Reshaping a nanobody against a Clostridium botulinum sigma factor

The surface that this nanobody covered was mostly helical, a stretch of hydrophobic side chains with polar and acidic ones among and around them. It belonged to a sigma-70 family RNA polymerase sigma factor from Clostridium botulinum. Every structure and outcome here was a computational prediction, and none came from an assay.

The target sequence was: MNYKDIENLVIEAKRGDDEALLKLMVQFKPFIFKTANSFNIKNYDTFDLVQIGYIALINAVDKYKVGSNSFSSYVYTTIKNCMKCTARNNKKHKNILSINSTINECESL

The starting nanobody was: QVQLVESGGGLVQAGGSLRLSCAASGIALSYYITAWYRQDPGKQRALVARISRKGGTSYDDSVKGRFTISRDNAKNTVHLQMNSLKPEDTAVYYCNARLGPGDFSYWGQGTQVTVSS

This is the structural model for those sequences.
């Protein structure tokens, strides 16, 4: 999928088009799985980390400024940073097990 | 631990109404595509109604105009308002939450809806 096709899907996904969002998820699924597998976080299995990666993608779609350099670069960075932040927060908040609570903490930093 | 818990099923006469509820814990439903499925005896589960992350809804043709799906993000619940019920609406109804394109989704235990003549 080329740069222009990805930009168009982001526009439609911002508008609430579920099919556009699913196509973006399919596009970035290999990276999300690879990144999730590269982390070993106590109390998080691969499924948990993949879900964190998809939520990070959703938030990247909402926040990305259309017409900037690259959604792909933005989302790669966003997903990696979210996984790193999850690992740091897991060490600080040993009793926090909610996937969405973890994502919200990372975004506010 | 993720759980979806359905409630609100029961026995109702034709023409009546029921409101199904699905309470989620361990996930925030606002990130998920959530749906109600039904299962008839001896058949596979069939989609009844779906609500997207941004609130867009879609319905099986057989329930359009009679059923309404909604989500309450503050209570972390999804609902199915079932009006003008017919005997053919009799089934087990399941709550479903899906995030990605693959097989990772959550299911509730189901709630029985029985519509008598």
């Amino acid at each position: 999928m080329n740069y222009k096709d990805i930009e168009n899907l982001v526009i439609e996904a911002k508008r609430g088009d579920d099919e556009a969002l699913l196509k973006l998820m399919v596009q970035f699924k290999p990276f999300i799985f690879k990144t999730a597998n590269s982390f070993n976080i106590k109390n998080y299995d691969t499924f948990d980390l993949v879900q964190i990666g998809y939520i990070a993608l959703i938030n990247a779609v909402d926040k990305y400024k259309v017409g900037s350099n690259s959604f792909s670069s933005y989302v790669y960075t966003t997903i990696k940073n979210c996984m790193k932040c999850t690992a740091r927060n897991n060490k600080k908040h040993k009793n926090i097990l909610s996937i969405n609570s973890t994502i919200n903490e990372c975004e506010s930093l | 631990q993720v759980q979806l818990v359905e409630s609100g099923g029961g026995l109702v006469q034709a023409g009546g109404s029921l409101r199904l509820s699905c309470a989620a814990s361990g996930i925030a439903l606002s990130y998920y595509i959530t749906a109600w499925y039904r299962q008839d005896p001896g058949k596979q589960r069939a989609l009844v109604a779906r609500i997207s992350r941004k609130g867009g809804t879609s319905y099986d043709d057989s329930v359009k105009g009679r059923f309404t799906i909604s989500r309450d993000n503050a209570k972390n619940t999804v609902h199915l308002q079932m009006n003008s019920l017919k005997p053919e609406d009799t089934a087990v109804y399941y709550c479903n939450a899906r995030l990605g394109p693959g097989d990772f989704s959550y299911w509730g235990q189901g709630t029985q809806v029985t519509v008598s003549s």

Numbering ran sequentially along each chain, not by an antibody scheme. At the start, the binder's CDR1 laid Tyr31 against target Ile55, Ile58, Asn59 and Asn100. Its CDR2 paired Arg53 and Lys54 with target Asp62, while its CDR3 reached a patch around target Phe47, Gln51 and Tyr54. Each mutant was made from the best design so far and compared with it.

1. We looked first at P101W, in CDR3, and the predicted call was about the same binding. The proline had rested on target Met25, Val26 and Tyr54. The larger tryptophan met target Leu22 instead, and binder Gly26 gained a backbone hydrogen bond to target Ile99. The trade seemed even, and the proline stayed.

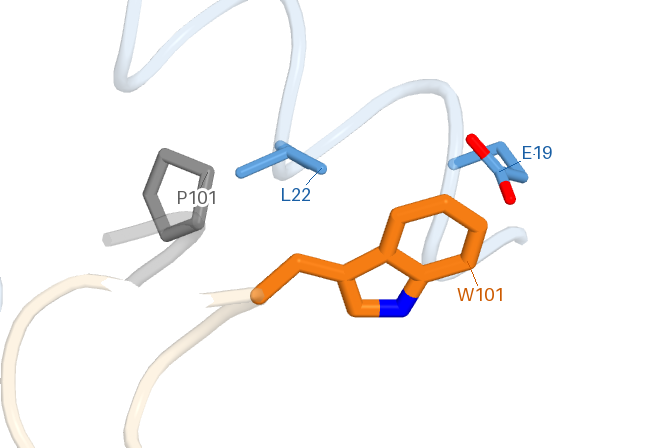
P101W near target Glu19 and Leu22, with the old binder laid onto the new pose, the old side chain gray, the new one orange and target residues blue. Dashes in these pictures mark polar contacts in a single prediction; the description keeps to bonds found in a majority of the models.

2. Here R98E, in CDR3, raised predicted binding greatly. Neither side chain touched the target steadily. Binder Phe104 gained target Gln51 while binder Pro101 lost its original packing, which hardly explained the gain. Reversing the charge may have altered how the loop sat. Glu98 was carried forward.

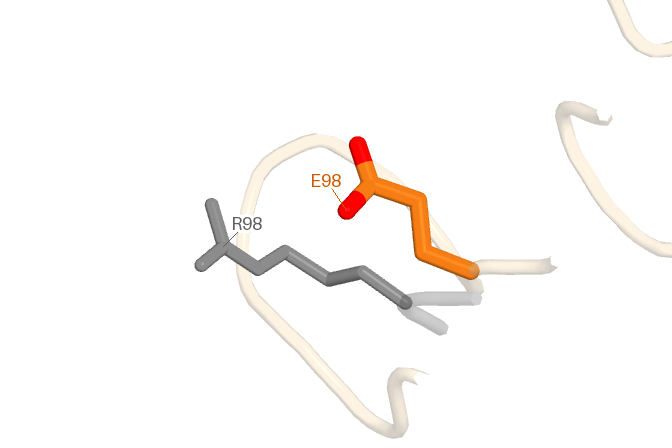
R98E, with no target residue close enough to draw.

3. The changes were K54L and L99H, and the predicted hold on the target was far looser. In CDR2, Lys54 had touched target Gly16 and formed a salt bridge with Asp62, while CDR3's Leu99 had lain against target Gln51, Tyr54 and Ile55. The mutant could not be placed reliably. Losing the charge, putting a polar ring on a greasy patch, or both could have been responsible.

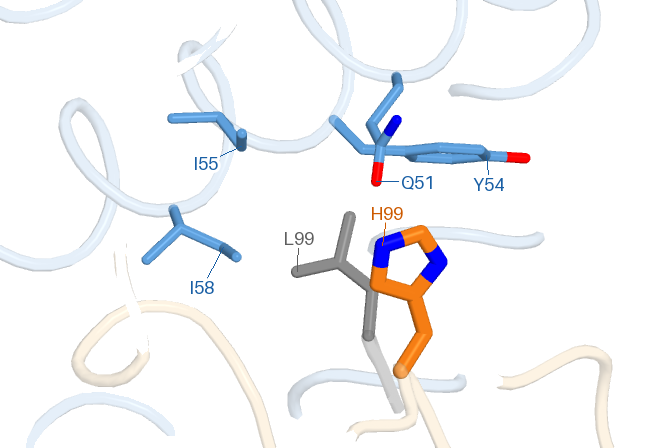
L99H laid onto the earlier design's pose, with target Gln51, Tyr54, Ile55 and Ile58.

4. With R53G and L99E together, interaction was predicted to be strongly disfavoured. Binder Arg53 had lain along target Leu21 and Ile58 and paired with Asp62. Glycine removed that side chain, while glutamate presumably brought a charge to the leucine's largely hydrophobic site. No trustworthy pose emerged, and the two effects could not be separated.

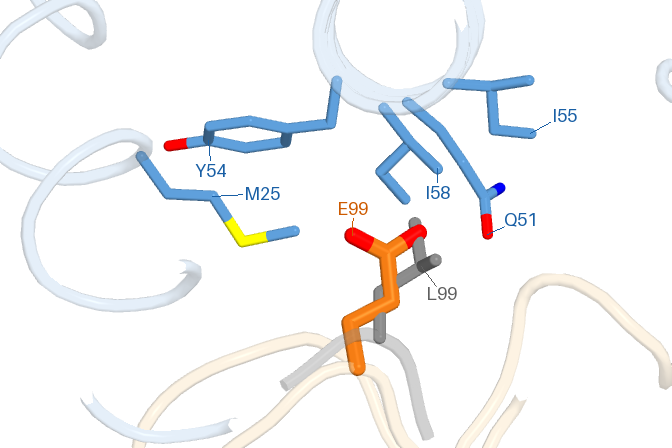
L99E laid onto the earlier design's pose, with target Met25, Gln51, Tyr54, Ile55 and Ile58.

5. We turned to S30K with G100Q, and the prediction was enhanced binding. Binder position 30 made no lasting contact either way, but Gln100 reached target Met25, which glycine had not. Binder Arg53 switched its salt bridge from target Asp62 to Asp18, and binder Leu99 let go of target Ile55. The new packing may have helped, though neither change was tried alone. Both were kept.

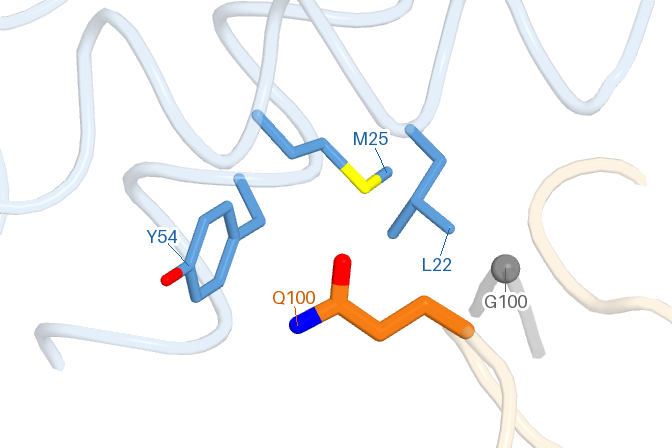
G100Q with target Leu22, Met25 and Tyr54.

6. Here Y31G lowered predicted binding sharply. The tyrosine had covered target Ile55, Ile58 and Asn59 and made hydrogen bonds to Asn59 and Glu107. Glycine offered neither ring nor hydroxyl, and the complex had no dependable arrangement, suggesting that CDR1 had lost an anchor.

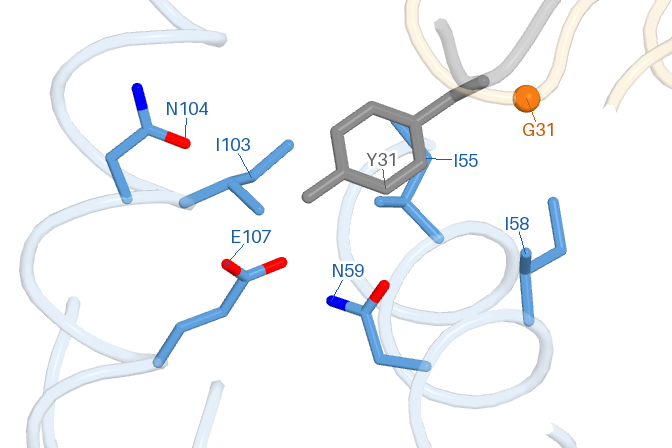
Y31G with target residues including Ile55, Ile58, Asn59 and Glu107.

7. The change was S105T, and the modelled hold was neither clearly tighter nor looser. This CDR3 position had no stable contact before or after, so the extra methyl group apparently had nothing to press against. Serine remained.

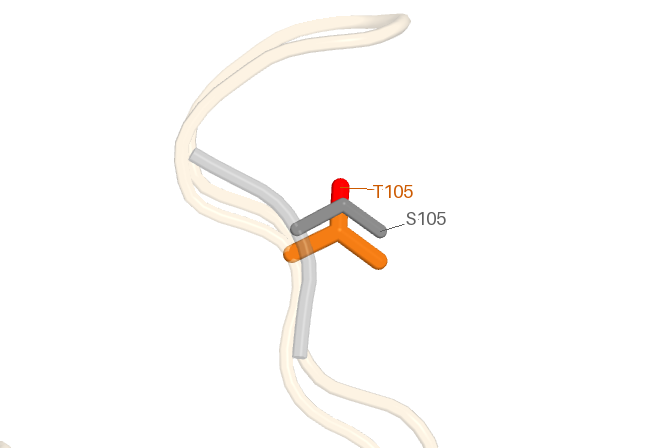
S105T, with no target residue near enough to show.

8. In the L99Y mutant, the computed interaction was heavily disfavoured. The leucine had been resting on target Tyr54, and with tyrosine no convincing pose was found. A long ring with a polar tip was probably a poor fit for that space.

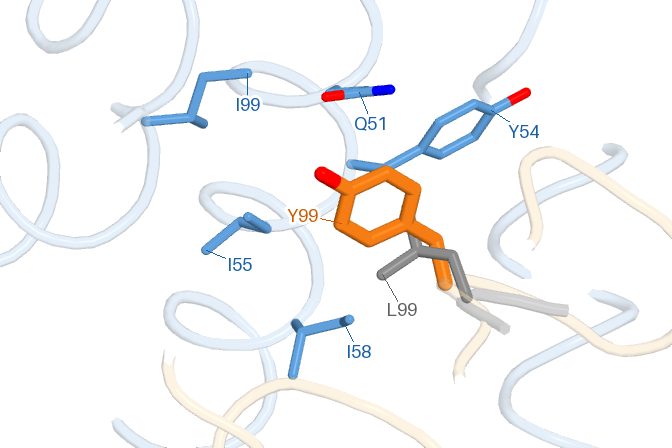
L99Y with target Gln51, Tyr54, Ile55, Ile58 and Ile99.

9. We looked at F104I with Y106H, both in CDR3, and the predicted call was much reduced binding. Phenylalanine had spread across target Phe47, Val50, Gln51 and Tyr54, and isoleucine no longer reached Val50. Histidine only grazed target Gln51, where tyrosine had made a hydrogen bond. Both smaller side chains may have fallen short. Extra packing by binder Leu99 and a salt bridge from binder Asp103 to target Lys29 did not compensate.

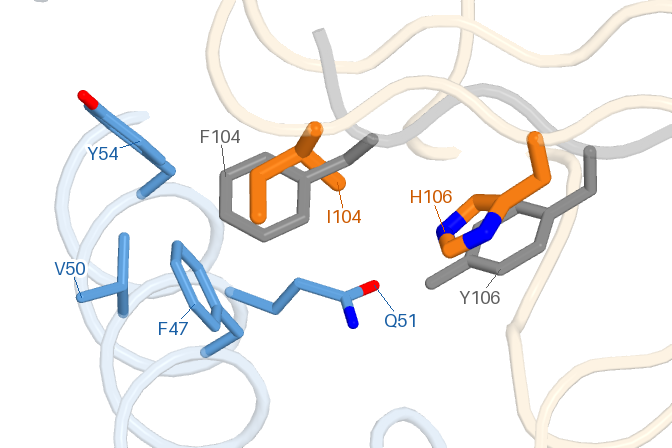
F104I and Y106H with target Phe47, Val50, Gln51 and Tyr54.

10. Here L99I lowered predicted binding. Isoleucine actually touched more of the target, adding Gln51, Ile55 and Ile58 to Tyr54, and binder Asp103 and Tyr106 gained contacts too. But binder Lys54 lost its salt bridge to target Asp62, and binder Phe104 came off target Val50 and Gln51. Branching closer to the backbone may have shifted the binder, so that more contact here meant a poorer fit elsewhere.

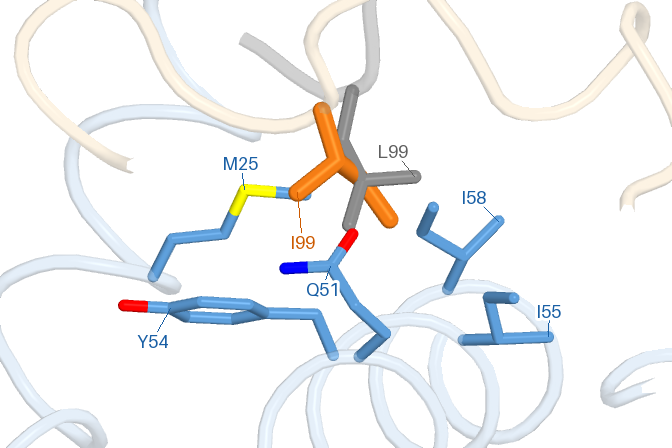
L99I with target Met25, Gln51, Tyr54, Ile55 and Ile58.

11. The changes were I27T and R53N, and the expected hold was much looser. Position 27, in CDR1, only brushed the target with either residue. Binder Arg53 had paired with target Asp18 and leaned on Leu21, whereas the shorter, neutral asparagine scarcely reached them. That loss was a plausible cause, although the threonine could have contributed.

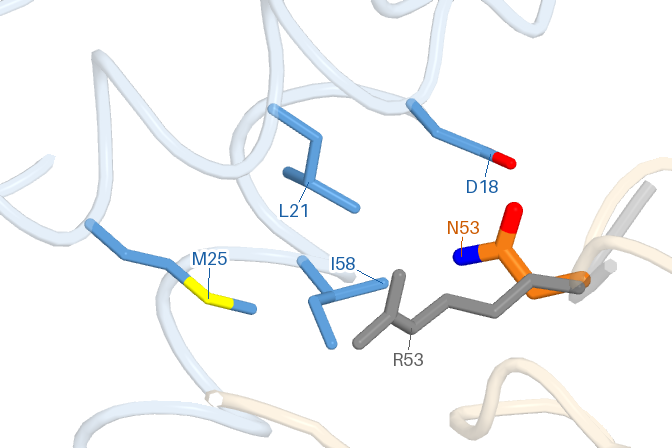
R53N with target Asp18, Leu21, Met25 and Ile58.

12. With I33L and L99A, interaction was predicted to be greatly disfavoured. Binder Ile33, in CDR1, had sat against target Asp18, and binder Leu99 against target Tyr54. The mutant had no reliable pose to inspect. Alanine may have left a hollow, but its effect could not be told apart from the reshaping at position 33.

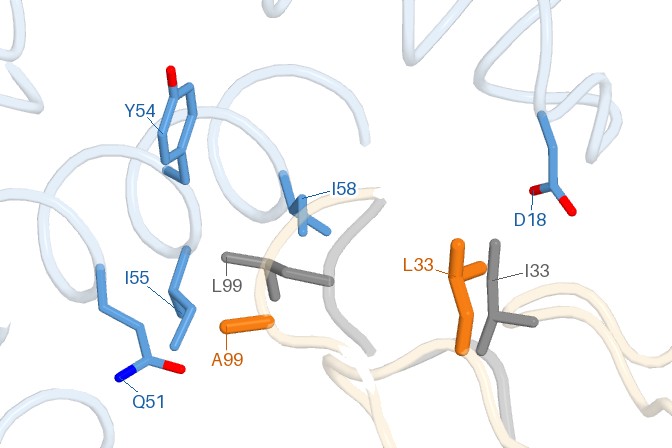
L99A and I33L laid onto the earlier design's pose, with target Asp18, Gln51, Tyr54, Ile55 and Ile58.

13. We examined Y31M, and the prediction was severely reduced binding. Methionine kept the hydrophobic contact with target Ile55 and Ile58 but lost the hydrogen bonds to Asn59 and Glu107. Binder Arg53 also lost its salt bridge to target Asp18. Taken with the glycine mutant, this suggested that the site needed tyrosine's combination of ring and hydroxyl.

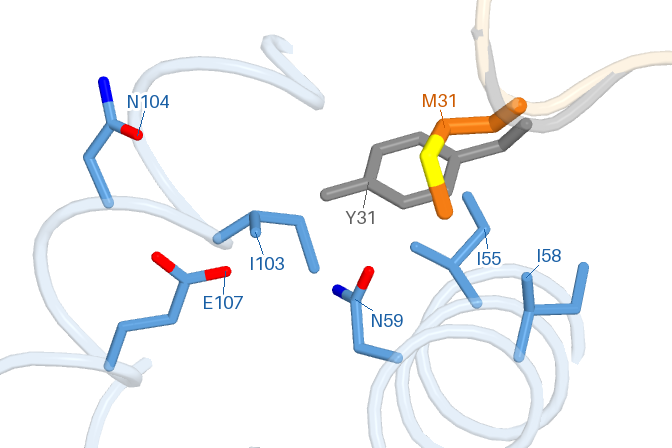
Y31M with target residues including Ile55, Ile58, Asn59 and Glu107.

14. Here S52G, in CDR2, raised predicted binding. Serine and glycine both just skimmed target Asp18, but the neighbouring binder Arg53 gained a backbone hydrogen bond to that aspartate. Glycine's small size and flexibility may have let the loop settle into place. This became the best design so far.

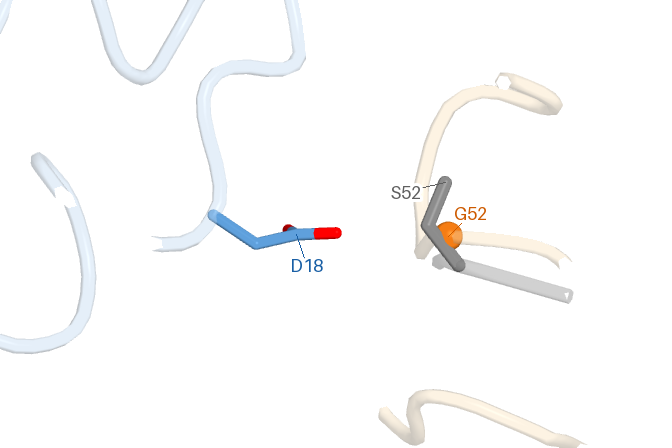
S52G with target Asp18.

15. The change was A28Q, in CDR1, and the predicted hold stayed about the same. Glutamine kept alanine's contact with target Asn100 and added hydrogen bonds to target Asn100 and Asn104. Those may simply have replaced bonds to water. Alanine was retained.

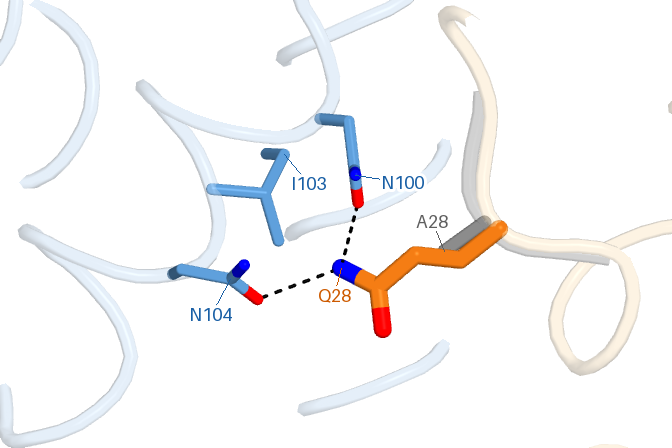
A28Q with target Asn100, Ile103 and Asn104.

16. In the Q100R mutant, the computed interaction was essentially unaffected. Arginine kept glutamine's packing against target Leu22 and Met25, and added packing and a hydrogen bond with Tyr54. It also brought a positive charge near target Lys29, which perhaps cancelled the benefit. Glutamine stayed.

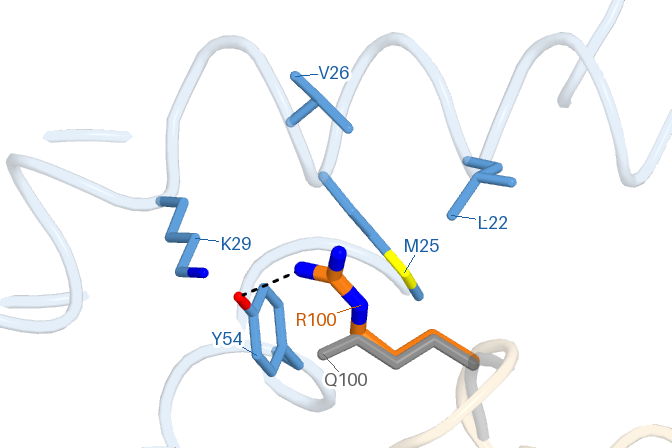
Q100R with target Leu22, Met25, Val26, Lys29 and Tyr54.

The best design overall was mutant 14, carrying S30K, S52G, R98E and G100Q. It was predicted to bind far better than the starting nanobody, and its interface was modelled with confidence.

Its sequence was: QVQLVESGGGLVQAGGSLRLSCAASGIALKYYITAWYRQDPGKQRALVARIGRKGGTSYDDSVKGRFTISRDNAKNTVHLQMNSLKPEDTAVYYCNAELQPGDFSYWGQGTQVTVSS

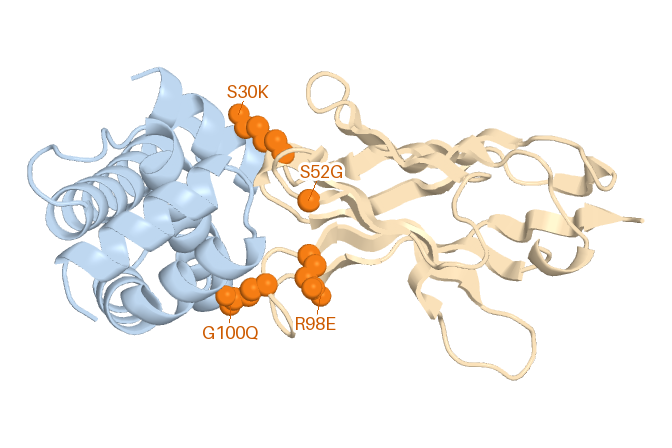
The whole final complex, with the target pale blue, the binder pale orange and the side chains that differ from the start as orange spheres.

So what did this target want? In CDR1, the predictions favoured tyrosine at position 31, covering target Ile55 and Ile58 and bonding to Asn59 and Glu107. In CDR3, they favoured leucine at 99 against target Tyr54 and Ile55, where even isoleucine did worse. On the evidence of paired changes, they also favoured phenylalanine at binder position 104 on the patch around target Phe47, tyrosine at 106 bonding to target Gln51, and long, positive side chains at binder positions 53 and 54 facing target Asp18 and Asp62.

Around that core, the predictions preferred a binder with glutamate at 98, glycine at 52 and, alongside Lys30, glutamine or arginine at 100 to reach target Leu22 and Met25. They argued against trimming the aromatic residues, neutralising the CDR2 charges or replacing the binder's Leu99, and against assuming that an extra contact meant a better design.